User: My target is a nuclear transport factor 2 family protein from Herbiconiux: MSNLPLVERFWAANATGDVDTLKAVLAPDVEWTVVGRTVPIAKTYHGQDEFFGELIATLIASFTPGTVQMTVTGMFEDLERSTVVTQVHERAESITGATFDNDIVTVMTIADGRIVASAEYMDLLEVSRSIPTPE

The starting minibinder is: MSEGEEETEYLKLYTEEGKEYFEPVIEKLAEINYENLRKQGKSEEEAEEMARNYLKLGRYAVKDNPKAAANYIYIPKDIFEEIKREVRAR

Backbone model:
Amino acid sequence: MSNLPLVERFWAANATGDVDTLKAVLAPDVEWTVVGRTVPIAKTYHGQDEFFGELIATLIASFTPGTVQMTVTGMFEDLERSTVVTQVHERAESITGATFDNDIVTVMTIADGRIVASAEYMDLLEVSRSIPTPE
Amino acid sequence: MSEGEEETEYLKLYTEEGKEYFEPVIEKLAEINYENLRKQGKSEEEAEEMARNYLKLGRYAVKDNPKAAANYIYIPKDIFEEIKREVRAR
């Protein structure tokens, strides 16, 4: 009972912006963490409303539409822990003029056929250059 | 205060201006999405679908979301001024 197909569906939906599929594969109470302490987006988002309303909304606002390119470069799972690790390369053009270019790792936990937790690790200096903090 | 901010304007969504302009702004950003995808070689059908998804996602994540904490959208100043002119001409 591999969880790879579910996580592949997540990343395919993410790549095309398919919000309906994203909502279907994420648990309603998903815990999504951008790991780190040095940028405002580095925190835990509780539930789909925070995930979309805080994290995704900020990303939509920060990047020039149609410039996000994401490639899954690796994926593997631990069946006993119901965990999938995905390696992603992401490149995008920020409205700040910076180019975001990051190698990202997510560690996702699956339960009851849905993603219930995700910890996302990335270069936060790239985030600080690409995601504005207006006052 | 950085020099990069002189060409970027923020539409603050909690204001009357934010409410008035959210739809034409997100629609314009979806058009830009389509144009950039076409420049990258996506077919008309793919670019149309992805631009529709962008619009739906933006509405879901920003306008219709009870937890929307992003109280603004970044938009290039010249584009936002054009949108304002177009809306007021209607």

How does it sit?

Advisor: The binder's second helix lays Leu57 and Tyr60 against target Val19 and Phe52, while its Lys56 pairs with target Asp20. Its first helix meets the target's Pro65–Gly66 loop, its loop from Asn65 to Ala69 follows the target helix around Gly53, and its strands reach target Ile95 and Pro134. All structures and outcomes here are computed predictions, untested by experiment.

User: Would I regret ordering a variant with N33Q, Y60F, A61P and I83V?

Advisor: Probably; predicted binding gets far worse. Binder Phe60 loses the tyrosine's contacts with target Val19 and Lys23, and Pro61 leaves target Phe52 and Ala57. Proline may distort the helix, though no mutation is isolated here.

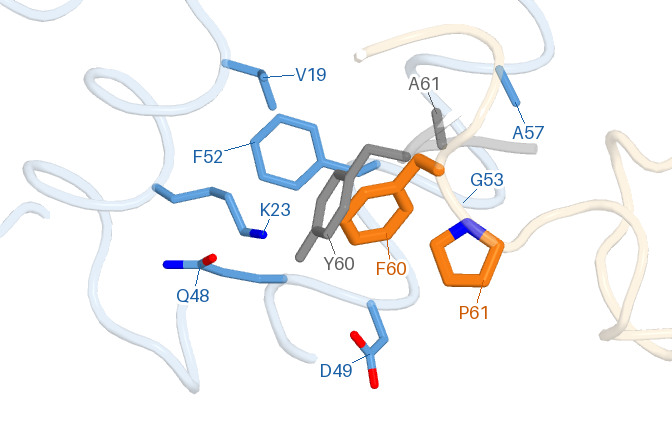
Y60F and A61P near target Val19, Lys23 and Phe52, with old side chains gray, new ones orange and target residues blue. Throughout, dashed lines are the polar contacts of just the one model drawn; the text goes by what most predictions agree on, which may be fewer bonds.

User: Is Y72W predicted to bind more strongly or more weakly?

Advisor: Neither; about equally. Either aromatic ring rests on target Pro134, and the larger one finds no new partner.

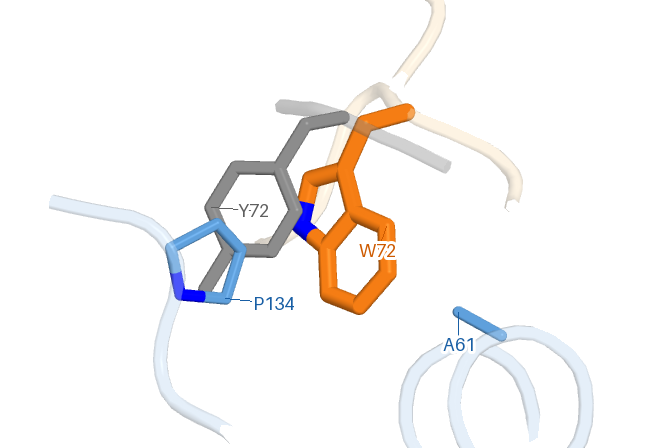
Y72W beside target Ala61 and Pro134.

User: Do M50H and A69V strengthen binding?

Advisor: No, predicted binding stays about the same. Binder His50 still touches target Thr16. Binder Val69 keeps the hydrogen bond to target Gly53, which uses only backbone atoms.

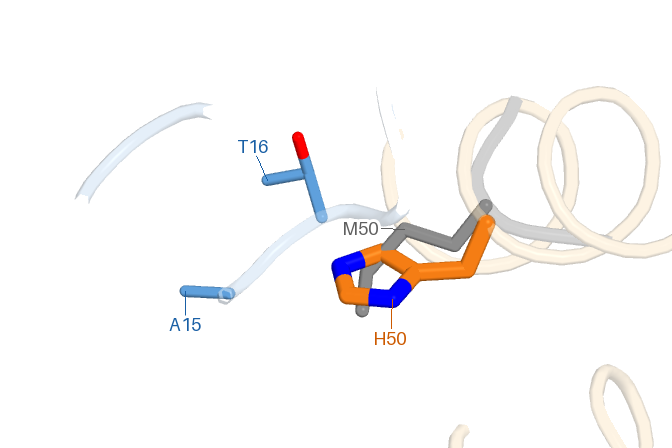
M50H beside target Ala15 and Thr16.

User: Evaluate L29I, P66D, K67E and Y74K: better, worse or equivalent?

Advisor: A far worse binder, as modelled. Binder Asp66 loses proline's contact with target Asp49, and Glu67 puts negative charge near target Glu50 and Glu54. Repulsion from this acidic patch plausibly contributes.

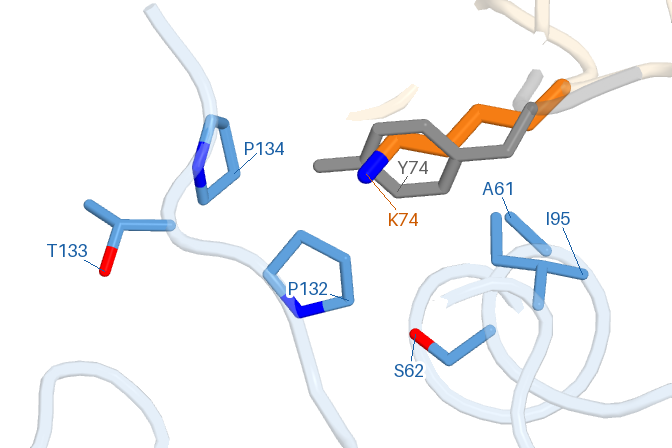
Y74K near target Ile95 and Pro132.

User: Would I regret V62D with Y74F?

Advisor: Probably; expected binding is far worse. The variant has no reliable placement, so its contacts are unknown. Binder Val62 normally lies on target Ala57, where burying a charge could be costly.

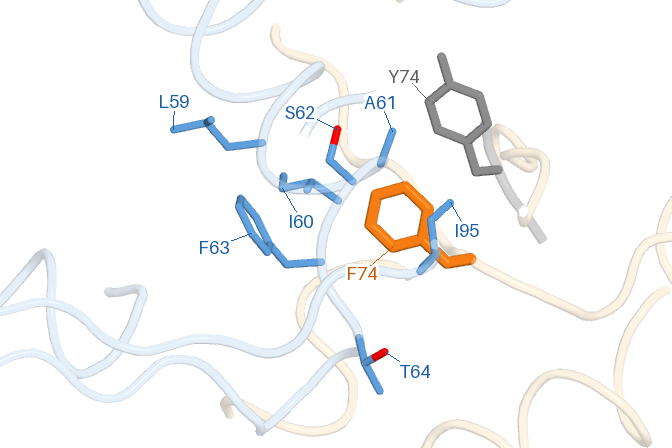
Y74F near target Ala61 and Ile95, with the variant overlaid on the earlier design's pose.

User: Pick the word for Y74Q: stronger or weaker?

Advisor: Neither; predicted binding is about equal. Binder Gln74 keeps target Ile95 but loses target Ala61 and Pro132, suggesting the ring is dispensable.

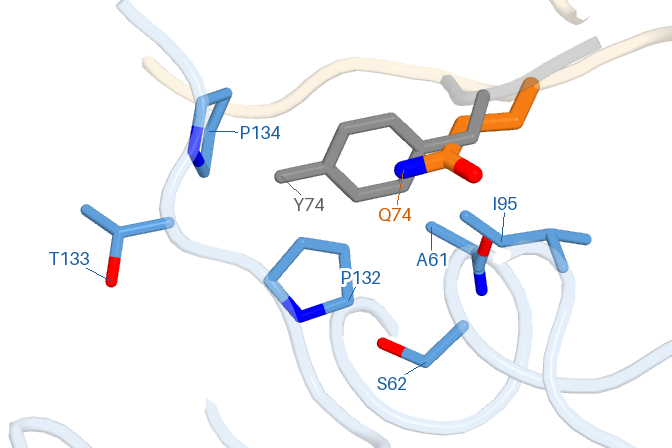
Y74Q near target Ala61, Ile95 and Pro132.

User: Do Q40H and L57Y strengthen binding?

Advisor: No, modelled binding gets weaker. Binder His40 trades a hydrogen bond to target Gly66's backbone for contact with target Thr67. Binder Tyr57 keeps leucine's hydrophobic neighbors but may suit them less well. Either mutation could be responsible.

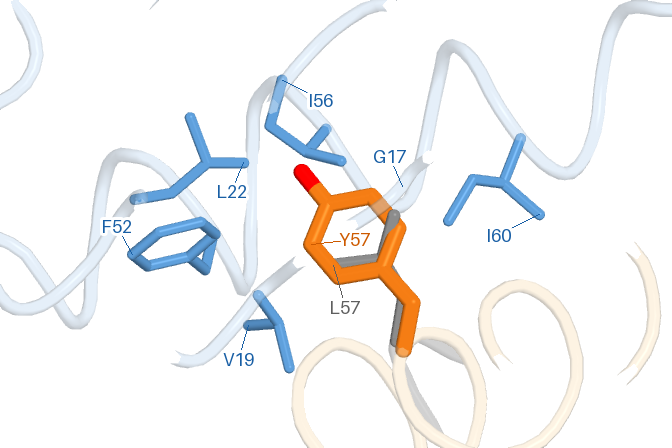
L57Y among target Val19, Phe52, Ile56 and Ile60.

User: Is V62W better, worse or equivalent?

Advisor: A better binder by prediction, replacing the start as the best design so far. Valine touches only target Ala57; tryptophan also covers target Ile60 and Ala61 and hydrogen-bonds to Ala57's backbone. The broad ring and its NH donor apparently outweigh some packing lost nearby.

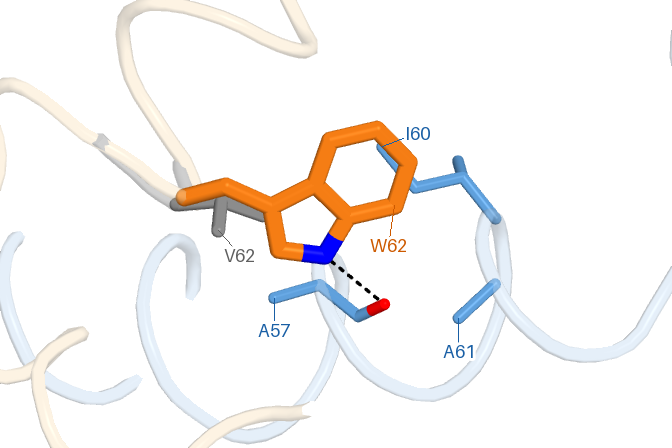
V62W beside target Ala57, Ile60 and Ala61.

User: Would I regret adding L29P and N33D to that?

Advisor: Probably; predicted binding falls sharply. Binder Pro29 only grazes target Pro65, where leucine sits firmly, although Asp33 gains a hydrogen bond to target Gly66. The binder shifts, and its Asn65 lets go of target Asp49. Proline may be disrupting the first helix.

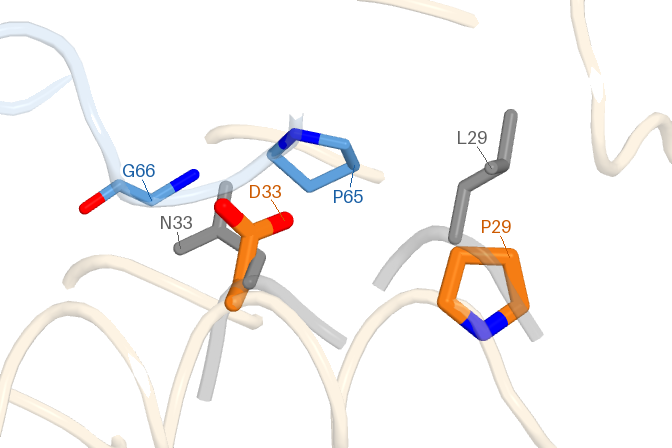
L29P and N33D near target Pro65 and Gly66.

User: Stronger or weaker with Y10K, N33S, M50H and A68N?

Advisor: Stronger, by prediction, and all four carry forward. Binder Tyr10 has no stable contact in the V62W design, whereas Lys10 forms a salt bridge with target Glu135. Binder Ser33 and His50 keep the existing partners, and Asn68 stays marginal. Elsewhere, binder Ile32 gains target Pro65, and binder Gln40 hydrogen-bonds to target Gln69. No single mutation can take the credit.

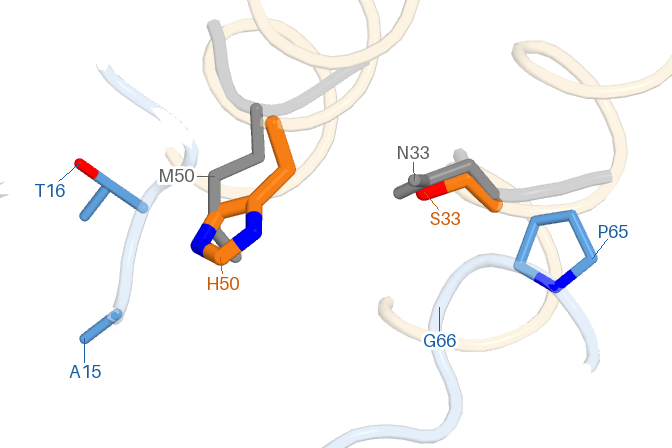
N33S and M50H near target Pro65 and Thr16.

User: Do K10L, K56R, Y60W and N71D strengthen binding?

Advisor: No, predicted binding gets much weaker. Binder Leu10 cannot form the salt bridge to target Glu135. Binder Arg56 still pairs with target Asp20 but leaves target Val19, and Trp60 retains only target Phe52. These losses may add up.

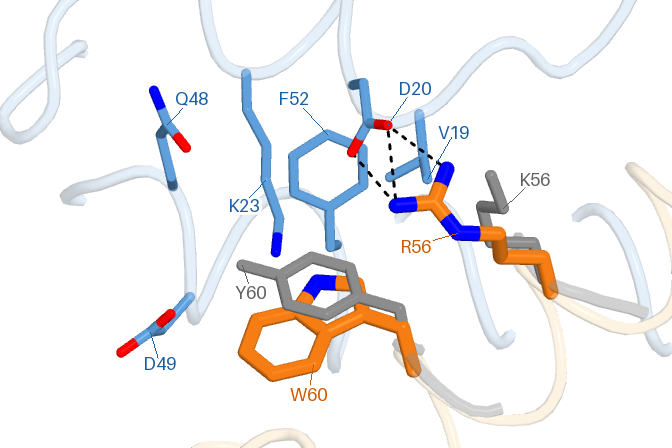
Y60W and K56R near target Val19, Asp20, Lys23 and Phe52.

User: Evaluate E49R with I79E: better, worse or equivalent?

Advisor: A better binder in the predictions, and now the best design so far. Neither original residue holds the target; binder Arg49 merely brushes target Thr16, and Glu79 makes no lasting contact. The contacts don't explain the gain.

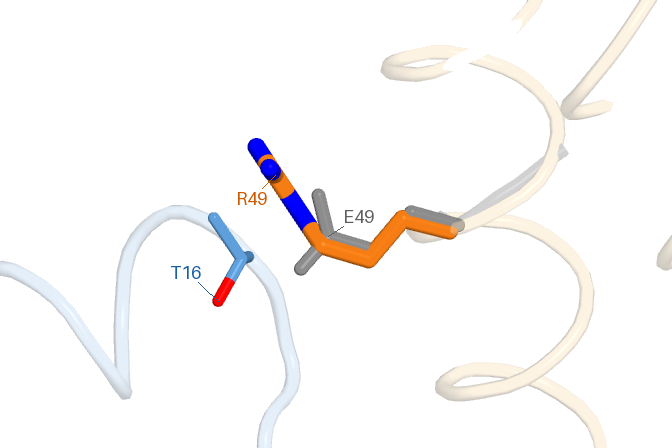
E49R near target Thr16.

User: Is Y74N something I'd regret ordering?

Advisor: Not really; predicted binding is essentially unchanged. Asparagine touches target Ile95 as tyrosine does, again suggesting that no ring is needed.

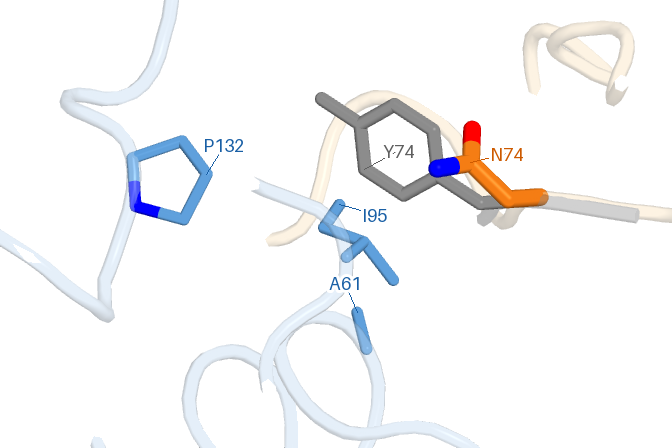
Y74N near target Ala61, Ile95 and Pro132.

User: Stronger or weaker for A61L?

Advisor: Neither; modelled binding is about equal. Binder Leu61 reaches beyond target Ala57 to target Phe52, Ile56 and Ile60, but binder Leu57 loses those same partners. The packing seems to be redistributed without net gain.

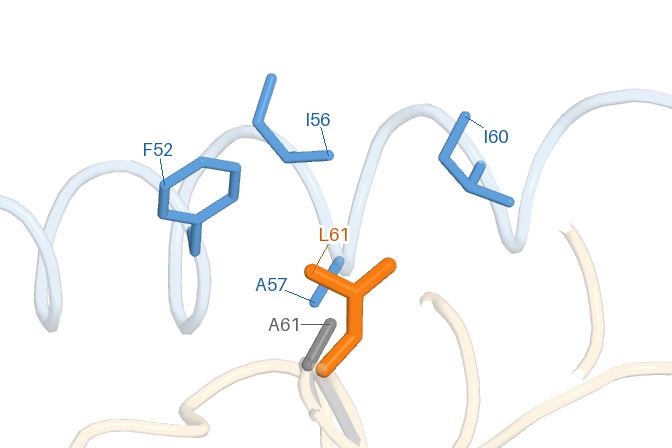
A61L among target Phe52, Ile56, Ala57 and Ile60.

User: Do I32V, R49S, L57I and Y60R strengthen binding?

Advisor: No, expected binding gets far weaker. Binder Ile57 loses target Phe52. Binder Arg60 pairs with target Asp49 but leaves target Val19 and sits near the positive target Lys23. The binder's backbone bond to target Gly53 also disappears. Poorer packing and repulsion may both matter.

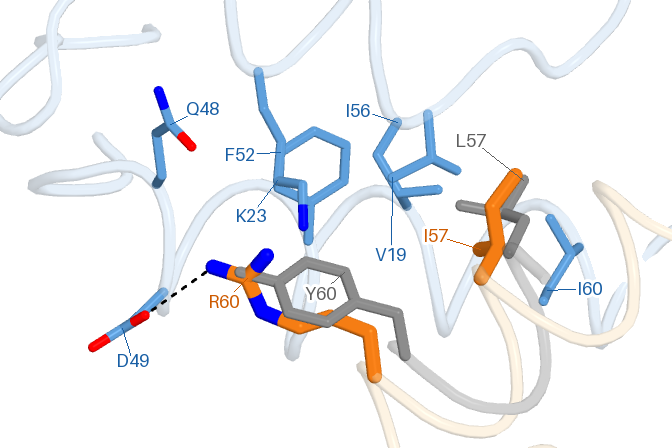
L57I and Y60R near target Val19, Lys23, Asp49 and Phe52.

User: Evaluate Y54F, Y60Q, N65Y and Y74K: better, worse or equivalent?

Advisor: A far worse binder, by prediction. Binder Phe54 gains target Ile60, and Gln60 hydrogen-bonds to target Lys23 but loses target Val19. Binder Tyr65 gives up asparagine's bond to target Asp49's backbone, and Trp62 loses its hydrogen bond too. Those losses plausibly dominate.

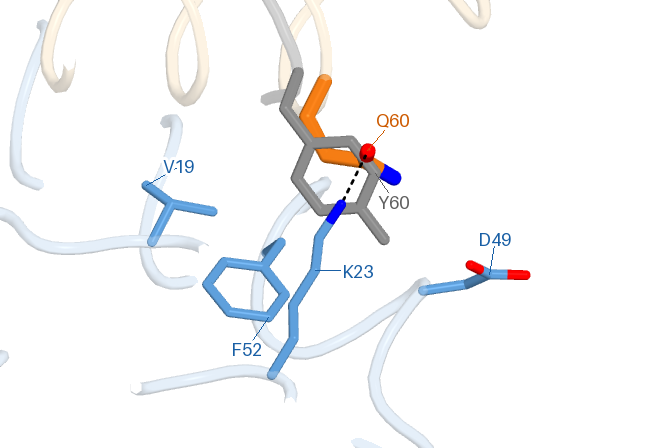
Y60Q near target Val19, Lys23 and Phe52.

User: Would I regret S33Q with A61V?

Advisor: Not really; predicted binding is about the same, and neither mutation is kept. Binder Gln33 adds a hydrogen bond to target Gly66's backbone, and Val61 adds target Phe52, without evident benefit.

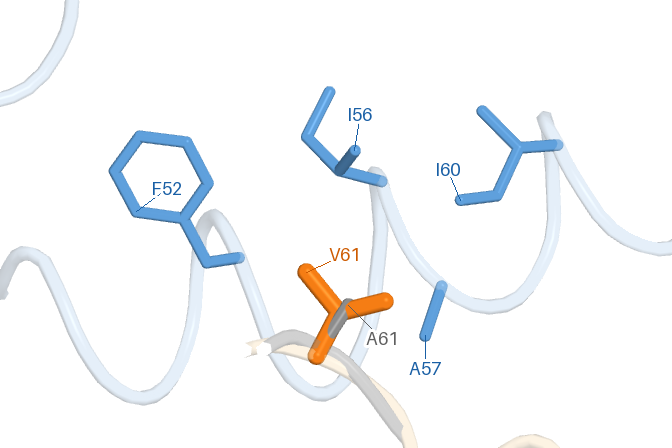
A61V near target Phe52 and Ala57.

User: Which design is best overall?

Advisor: The one carrying Y10K, N33S, E49R, M50H, V62W, A68N and I79E. It is predicted to bind far better than the start, with a confidently modelled interface: MSEGEEETEKLKLYTEEGKEYFEPVIEKLAEISYENLRKQGKSEEEAERHARNYLKLGRYAWKDNPKNAANYIYIPKDEFEEIKREVRAR

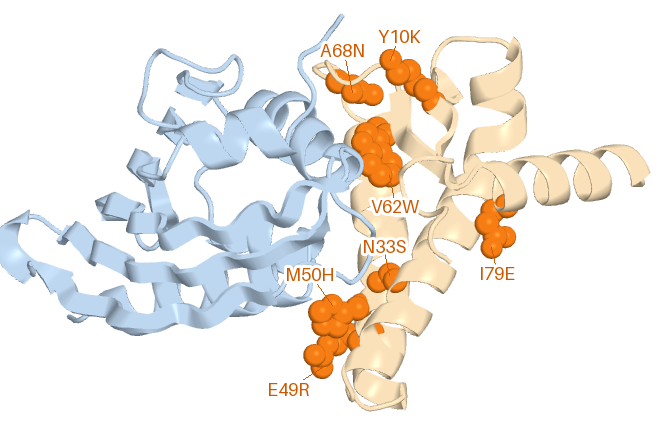
The final complex, with the target pale blue, the binder pale orange and side chains that differ from the start as orange spheres.

User: What does this target want from a binder?

Advisor: The predictions favor a hydrophobic face on the binder's second helix: Leu57 against target Val19, Phe52, Ile56 and Ile60, Tyr60 spanning target Val19, Lys23 and Phe52, and Trp62 covering target Ala57, Ile60 and Ala61. That tryptophan is the only gain traced to a single mutation. Every variant replacing Tyr60 fares far worse, though always with other mutations present.

Around this core, they favor binder amides at Asn36, Gln40, Asn53 and Asn65 that hydrogen-bond to the target's backbone, with binder Lys56 and Lys67 beside target acids. Binder position 74 tolerates smaller polar residues, and position 61 accepts alanine, valine or leucine. Judging from combined mutations, they disfavor proline within the contacting helices, acids at binder positions 62, 66 and 67, and a bulky ring in place of binder Asn65.